Target, a DUF3199 family protein from Lachnospiraceae: MERPWVKPEQVKDYTSSAKVLQRSDTQLAFDIARAEKYVIYYTHNQFKTPEYSSRLPPDVTKAVILLAEAYAKQAIAQKDGMKKSEAFDDYSYTLDTDSNIADSLGLGAMLEDFVLPEEKGKVIMKLRRL

Starting design, a 77-residue minibinder: SLEEELEELIDSLVDIIENYADEKGVEIDAEELREFLEEIFEEEIDVDDEEDYNFVLDARPSFVNALKSEIEELKNQ

Co-folded model of the target and the binder:
Amino acid sequence: MERPWVKPEQVKDYTSSAKVLQRSDTQLAFDIARAEKYVIYYTHNQFKTPEYSSRLPPDVTKAVILLAEAYAKQAIAQKDGMKKSEAFDDYSYTLDTDSNIADSLGLGAMLEDFVLPEEKGKVIMKLRRL
Amino acid sequence: SLEEELEELIDSLVDIIENYADEKGVEIDAEELREFLEEIFEEEIDVDDEEDYNFVLDARPSFVNALKSEIEELKNQ
């Protein structure tokens, strides 16, 4: 299935956060793209095989929506200055933040059936530098 | 410089959306669109970070779709 898998309206239909609803569609597109990239990283699956040609599994779509909403909330909080100085680690800066958000949302259970083996695949060196 | 590359990417997005708006009969201010995109990217990425620039390239189709949707909303007003 071709990206973007998810549109901003899907995140807006899901969220009950007034601040997330006030983000522009362009800003939400940023959050969605980050969420889709994380799902590909986590599953090692680009969802391009024929069974995904017309739609994604509902759990994958939901995982992207949930993660995009969480990224939107984080961006809003950083702009408000509430989280600017917390919890940055040089080795785990970006991925540790993404992984912690995904764990808190329970995305592992939603995505586990779609995880592909990586050990025989290509090395994704940039995504593994935490 | 990565900042120059980002400005060229923003110029490309403005051109695409200007052409789309023209096809739909919607008038837009290209300079206001440029300033809007510059403000968003300044807030969301570090303009000197190559990984952030590559992320924006990866997300380009999402930005185009979102901006086209904004144009369609204006058309329907």

The starting design laid its second and third helices against a mostly helical site. Binder I45, F55 and F63 gathered around target F30, and binder F36 and I40 rested on target T26. At the edges, binder E43, E44 and D58 formed salt bridges with target K79, R23 and R3, respectively.

All structures and binding effects here are model predictions, not experimental findings. Each variant was compared with the reference, the best design up to that point. Residues belong to the binder unless marked as the target's.

## Variant 1

E44D/F63K ranked lower than the starting design. E44 had paired with target R23 and leaned on target F30, while F63 covered target A29 and F30. The variant could not be placed reliably, so its contacts are unknown. Shortening the acid or putting a charge on a nonpolar patch could each have been costly.

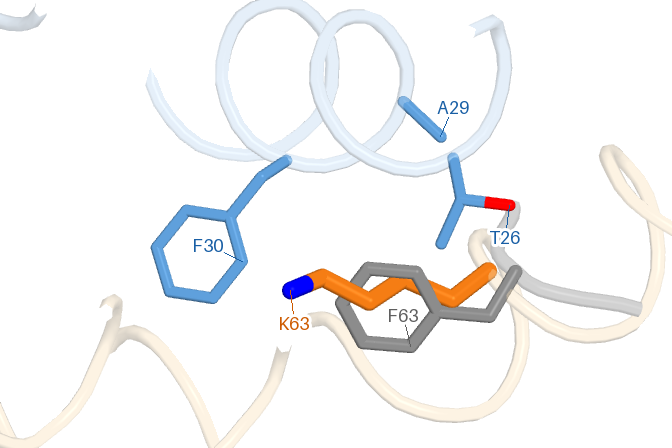
F63K overlaid on the reference pose near target T26, A29 and F30, with the old side chain gray, the new one orange and target residues blue. These views use one predicted model apiece and draw its polar contacts as dashes; a bond that most other predictions lack is treated as absent in the text.

## Variant 2

On its own, E44Y ranked lower and left the binding mode uncertain. Tyrosine could in principle stack on target F30, but it cannot replace the salt bridge to target R23. That pairing probably mattered more than the repulsion between E44 and target D31.

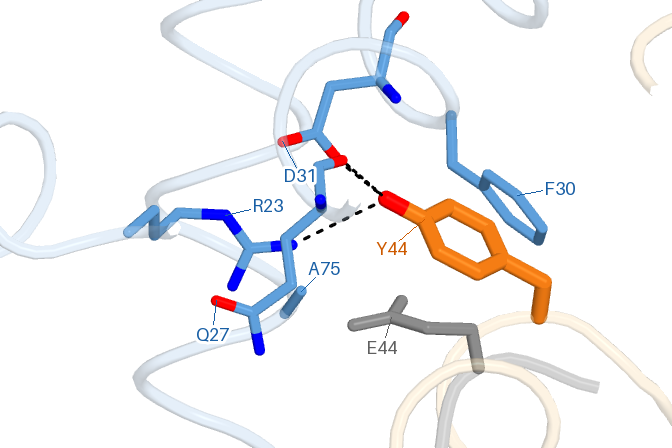
E44Y beside target R23, Q27, F30, D31 and A75.

## Variant 3

E43K/F63Y also ranked lower, with no dependable pose. E43K reversed the charge that had paired with target K79, and F63Y added a hydroxyl to a ring lying against nonpolar target A29 and F30. Either could have been responsible.

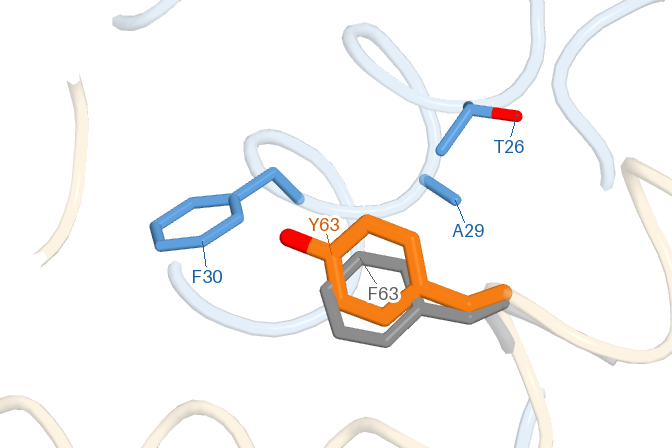
F63Y superimposed on the reference pose, with target T26, A29 and F30.

## Variant 4

The triple mutant E43D/E51N/A66G ranked below the reference, and its placement was unresolved. Aspartate may have been too short to reach target K79, while glycine removed the methyl group that touched target D25. E51 had made no consistent contact.

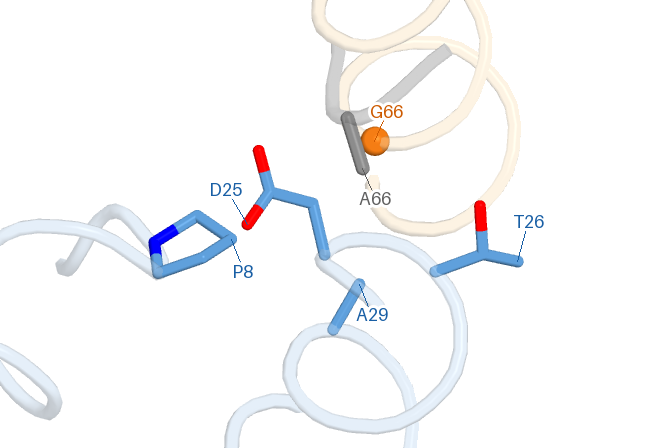
A66G with target P8, D25, T26 and A29.

## Variant 5

F55Q/P61Y/A66G ranked lower. F55 had spread across target F30, A33, R34 and K37, whereas P61 only grazed target R3 and P4. Replacing that broad aromatic contact with a polar amide is a plausible cause, but no reliable pose emerged and all three mutations remain suspects.

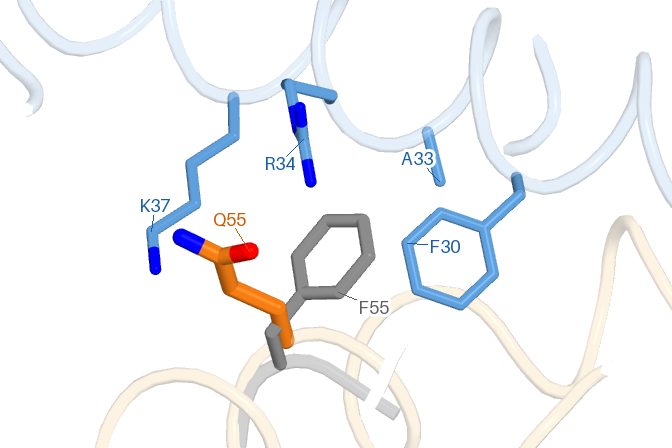
F55Q set on the reference pose among target F30, A33, R34 and K37.

## Variant 6

F36Y ranked higher and became the reference. The ring stayed on target T26, and the added hydroxyl formed a hydrogen bond with target S24, which probably explains the gain: a polar group found a partner without giving up the packing. Elsewhere, F41 reached target F30 and E44 engaged target R34, while N65 lost its packing on target P4.

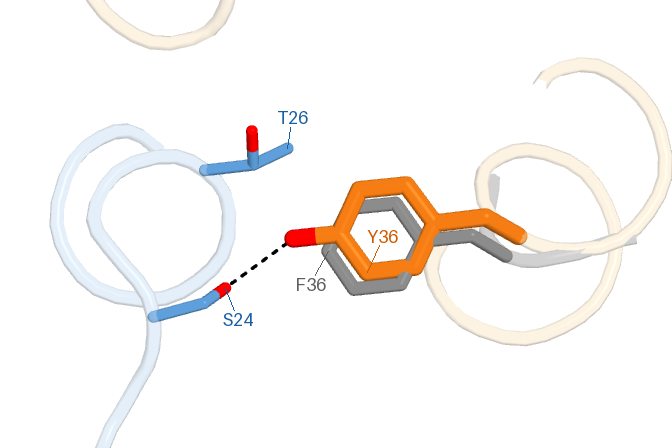
F36Y next to target S24 and T26.

## Variant 7

S62I ranked far lower. Serine had rested against target P4, and with isoleucine the complex had no trustworthy pose. A side chain that branches close to the backbone and offers no polar group may fit this spot poorly.

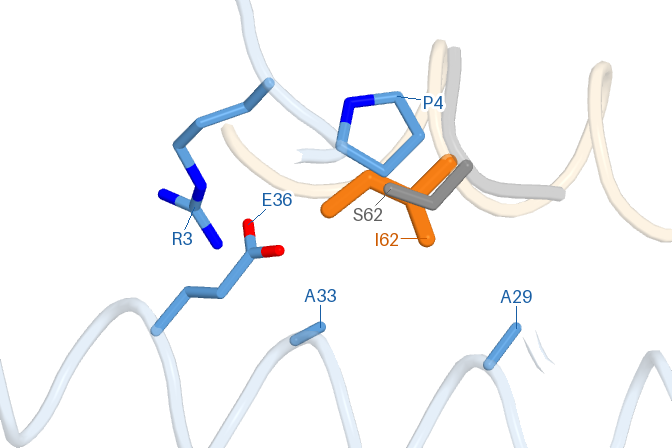
S62I facing target R3, P4, A29, A33 and E36.

## Variant 8

Y36F/I40Y/S62A ranked well below the reference and could not be docked with confidence. It reversed the earlier gain by removing the hydroxyl bonded to target S24. It also put a large ring where I40 fitted against target T26, Q27 and F30, and trimmed the serine beside target P4.

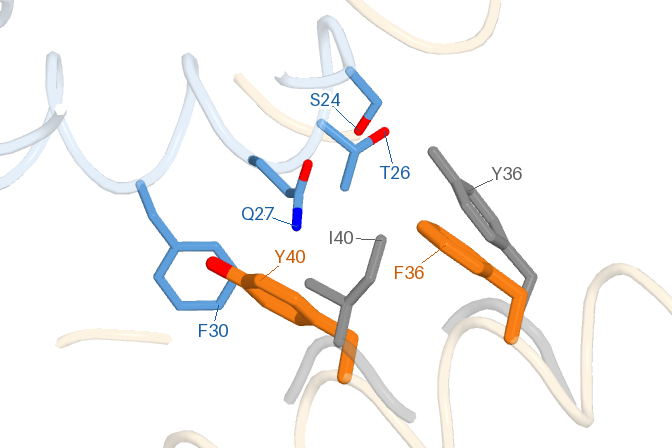
I40Y and Y36F drawn on the reference pose with target S24, T26, Q27 and F30.

## Variant 9

S62H/A66G ranked far higher and was carried forward. Where serine had packed only on target P4, histidine lay against target R3, P4, A29, I32 and A33 and hydrogen-bonded to target E36. A flat ring with polar nitrogens seems well matched to this nonpolar hollow with a charged rim.

G66 gave up the packing on target D25, but may have let the third helix settle closer: P61, L67 and S69 now met target P4, T26 and D25, respectively. Y36 lost its packing on target T26. Neither mutation was tested alone, so the credit cannot be divided.

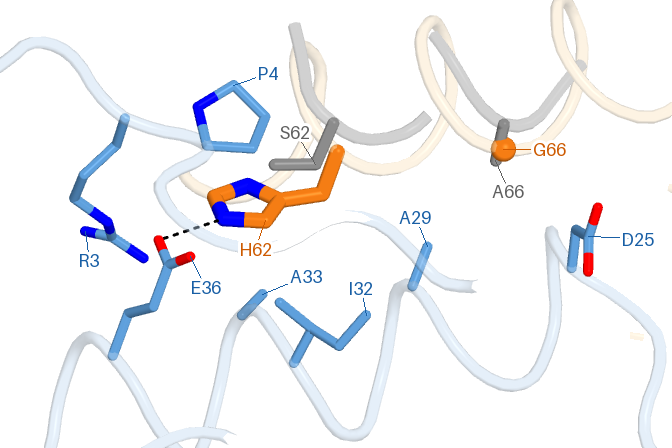
S62H and A66G with target R3, P4, D25, A29, I32, A33 and E36.

## Variant 10

With Y36L/D58N, the design ranked much lower. Leucine could not make the hydrogen bond to target S24, and neutral asparagine lost the salt bridge to target R3. Neither kept a stable contact, and P61 slipped off target P4, suggesting that one or both polar links helped hold the interface.

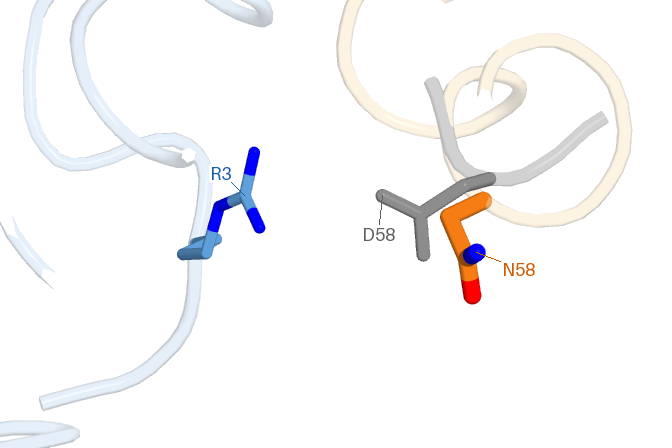
D58N near target R3.

## Variant 11

I40V/L67Q/E73Y ranked far lower, and its pose was uncertain. I40 and L67 had both packed on target T26, so shrinking one and making the other polar may have loosened that patch. E73Y removed an acid close to target D25, but also its salt bridge with target K12.

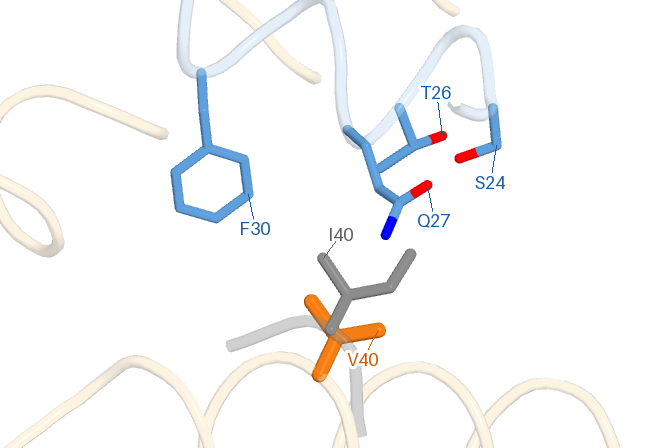
I40V placed on the reference pose by target S24, T26, Q27 and F30.

## Variant 12

E4D/F63L/N65Y ranked higher and took over as the reference. N65 had only brushed target P4 and K7; tyrosine extended along target K7, P8 and E9 and hydrogen-bonded to the last of these. The smaller L63 kept target F30 but left target A29. The L67 backbone and E70 gained hydrogen bonds to target T26 and S24, respectively, and position 4 stayed clear of the interface. The tyrosine's added surface is an appealing explanation, though it was never isolated.

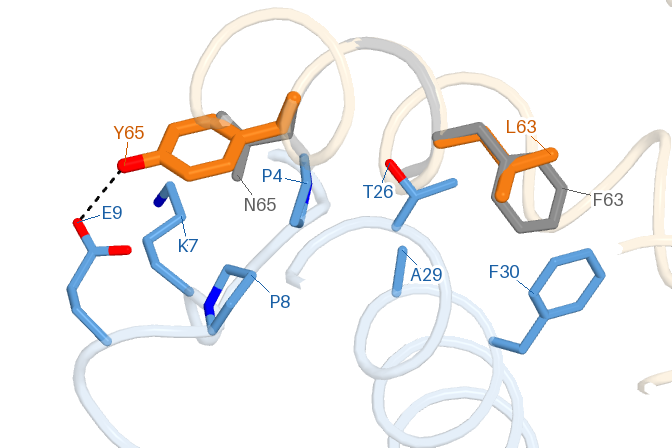
N65Y and F63L with target P4, K7, P8, E9, T26, A29 and F30.

## Variant 13

E44K/L63V ranked lower. Lysine gained a salt bridge with target D31, but now faced a like charge in target R23. V63 still touched target F30, as did A59, while I45 lost that contact. Hydrogen bonds from E43 to target Q27 and from E70 to target S24 also disappeared. Target R23 may be the more useful charged partner, although the shorter valine could share the blame.

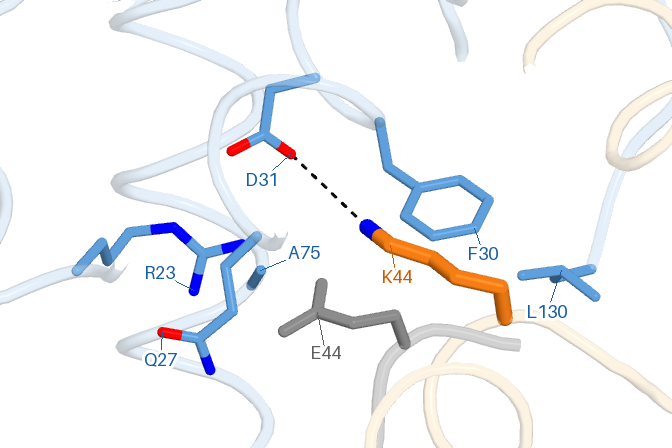
E44K amid target R23, Q27, F30, D31, A75 and L130.

## Variant 14

E7D/V56A ranked about level with the reference and was not kept. Position 7 had no lasting contact with the target, and alanine at 56 skimmed target F30 just as valine had.

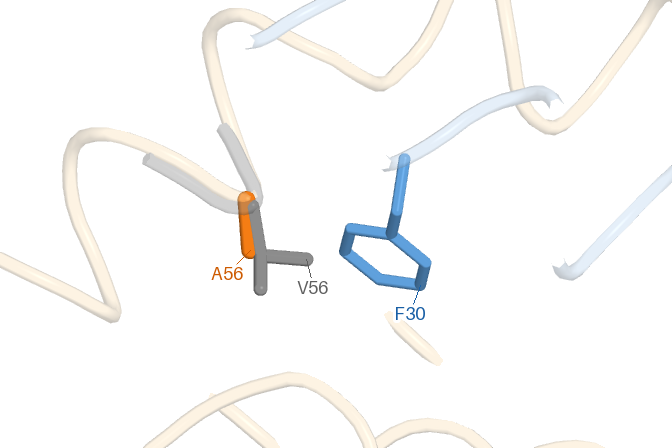
V56A near target F30.

## Variant 15

V56W ranked far lower. Tryptophan did pack on target F30, but I40 and F41 lost their hold on that ring and E43 lost its hydrogen bond to target Q27. New contacts from F55 to target K37 and from the G66 backbone to target T26 evidently did not compensate. The bulky indole probably crowded out the second helix.

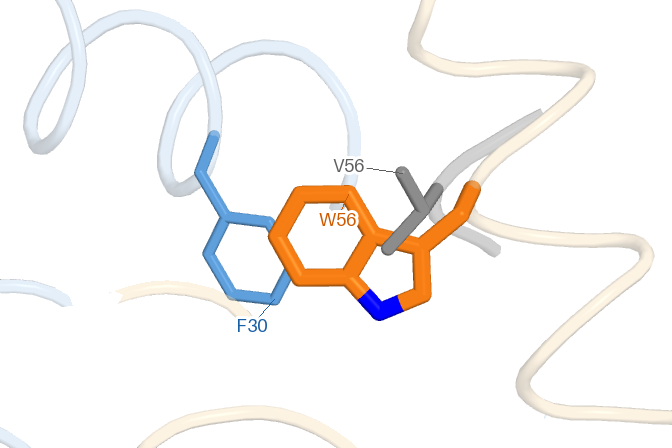
V56W and target F30.

## Variant 16

P61D/L67M left the ranking essentially unchanged, and the reference stayed. Methionine preserved leucine's packing and backbone hydrogen bond with target T26, as might be expected of a similarly sized nonpolar residue. Aspartate at 61, like proline, only skirted target R3 and P4.

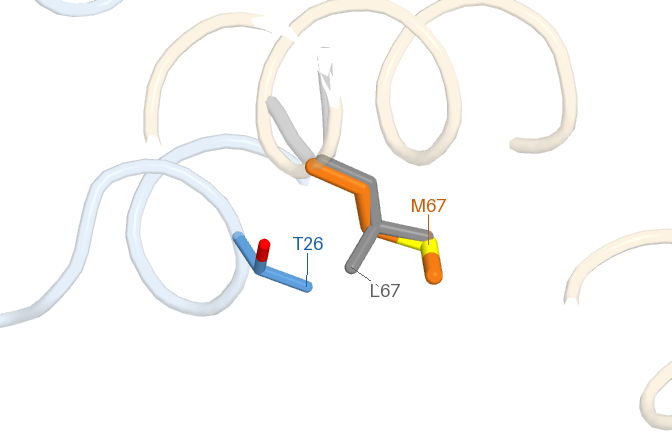
L67M beside target T26.

## Variant 17

V64I ranked about the same and was not adopted. Neither side chain made regular contact with the target, so the extra carbon had little to act on.

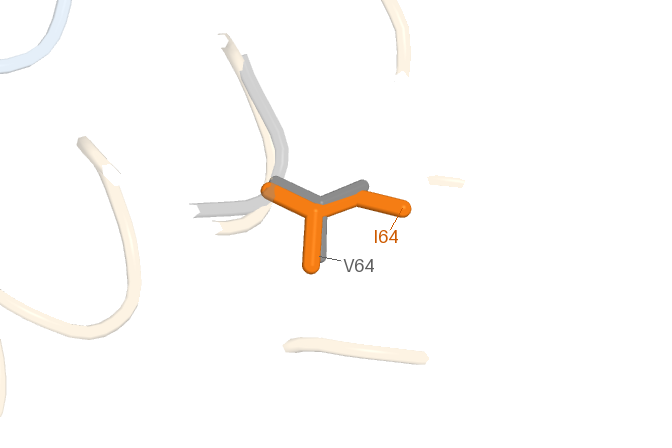
V64I, with no target residue close enough to be drawn.

## Variant 18

F55W ranked lower. Phenylalanine had spanned target F30, A33 and R34, but tryptophan kept only the arginine, and I45 also came away from target F30. The larger ring apparently could not sit in the same place.

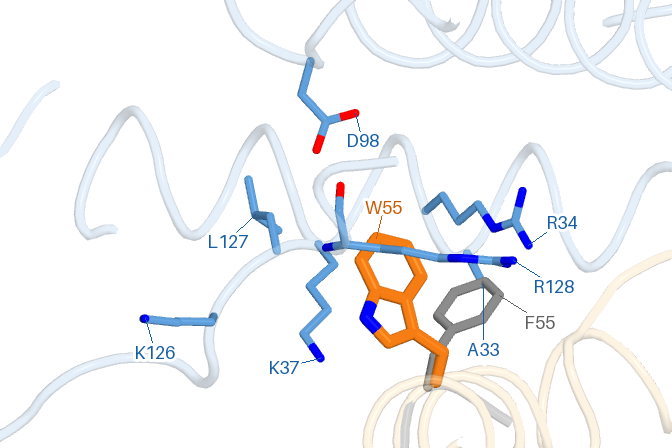
F55W with target A33, R34, K37, D98, K126, L127 and R128.

## Final design

The best design overall was variant 12, which carried E4D/F36Y/S62H/F63L/N65Y/A66G. It ranked far higher than the starting design, and its interface was predicted with confidence.

Final sequence: SLEDELEELIDSLVDIIENYADEKGVEIDAEELREYLEEIFEEEIDVDDEEDYNFVLDARPHLVYGLKSEIEELKNQ

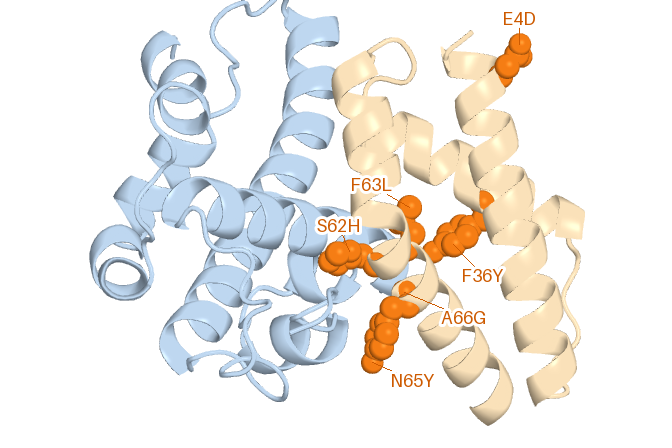
The final complex, with the target pale blue, the binder pale orange and side chains that differ from the start as orange spheres.

## What the target wants

The predictions favored a close-fitting nonpolar cluster around target F30, formed by I40, F41, I45, F55 and L63, with leucine or methionine at 67 against target T26. More bulk did not help here: tryptophan at 55 or 56 displaced existing contacts.

Around that core, they favored rings able to hydrogen-bond: Y36 to target S24, H62 to target E36 and Y65 to target E9. Only Y36 was tested alone; H62 came with G66, and Y65 with L63 and D4. They also favored keeping E43, E44 and D58 opposite target K79, R23 and R3, with the clearest evidence for E44. Positions 7, 61 and 64 tolerated the changes in variants 14, 16 and 17, as did 56 when made smaller.

The predictions argued against isoleucine at 62 and tyrosine at 44. Less certainly, since other mutations accompanied them, they disfavored shortening, neutralizing or reversing the salt-bridging acids, and placing polar side chains against target F30 at 55 or 63.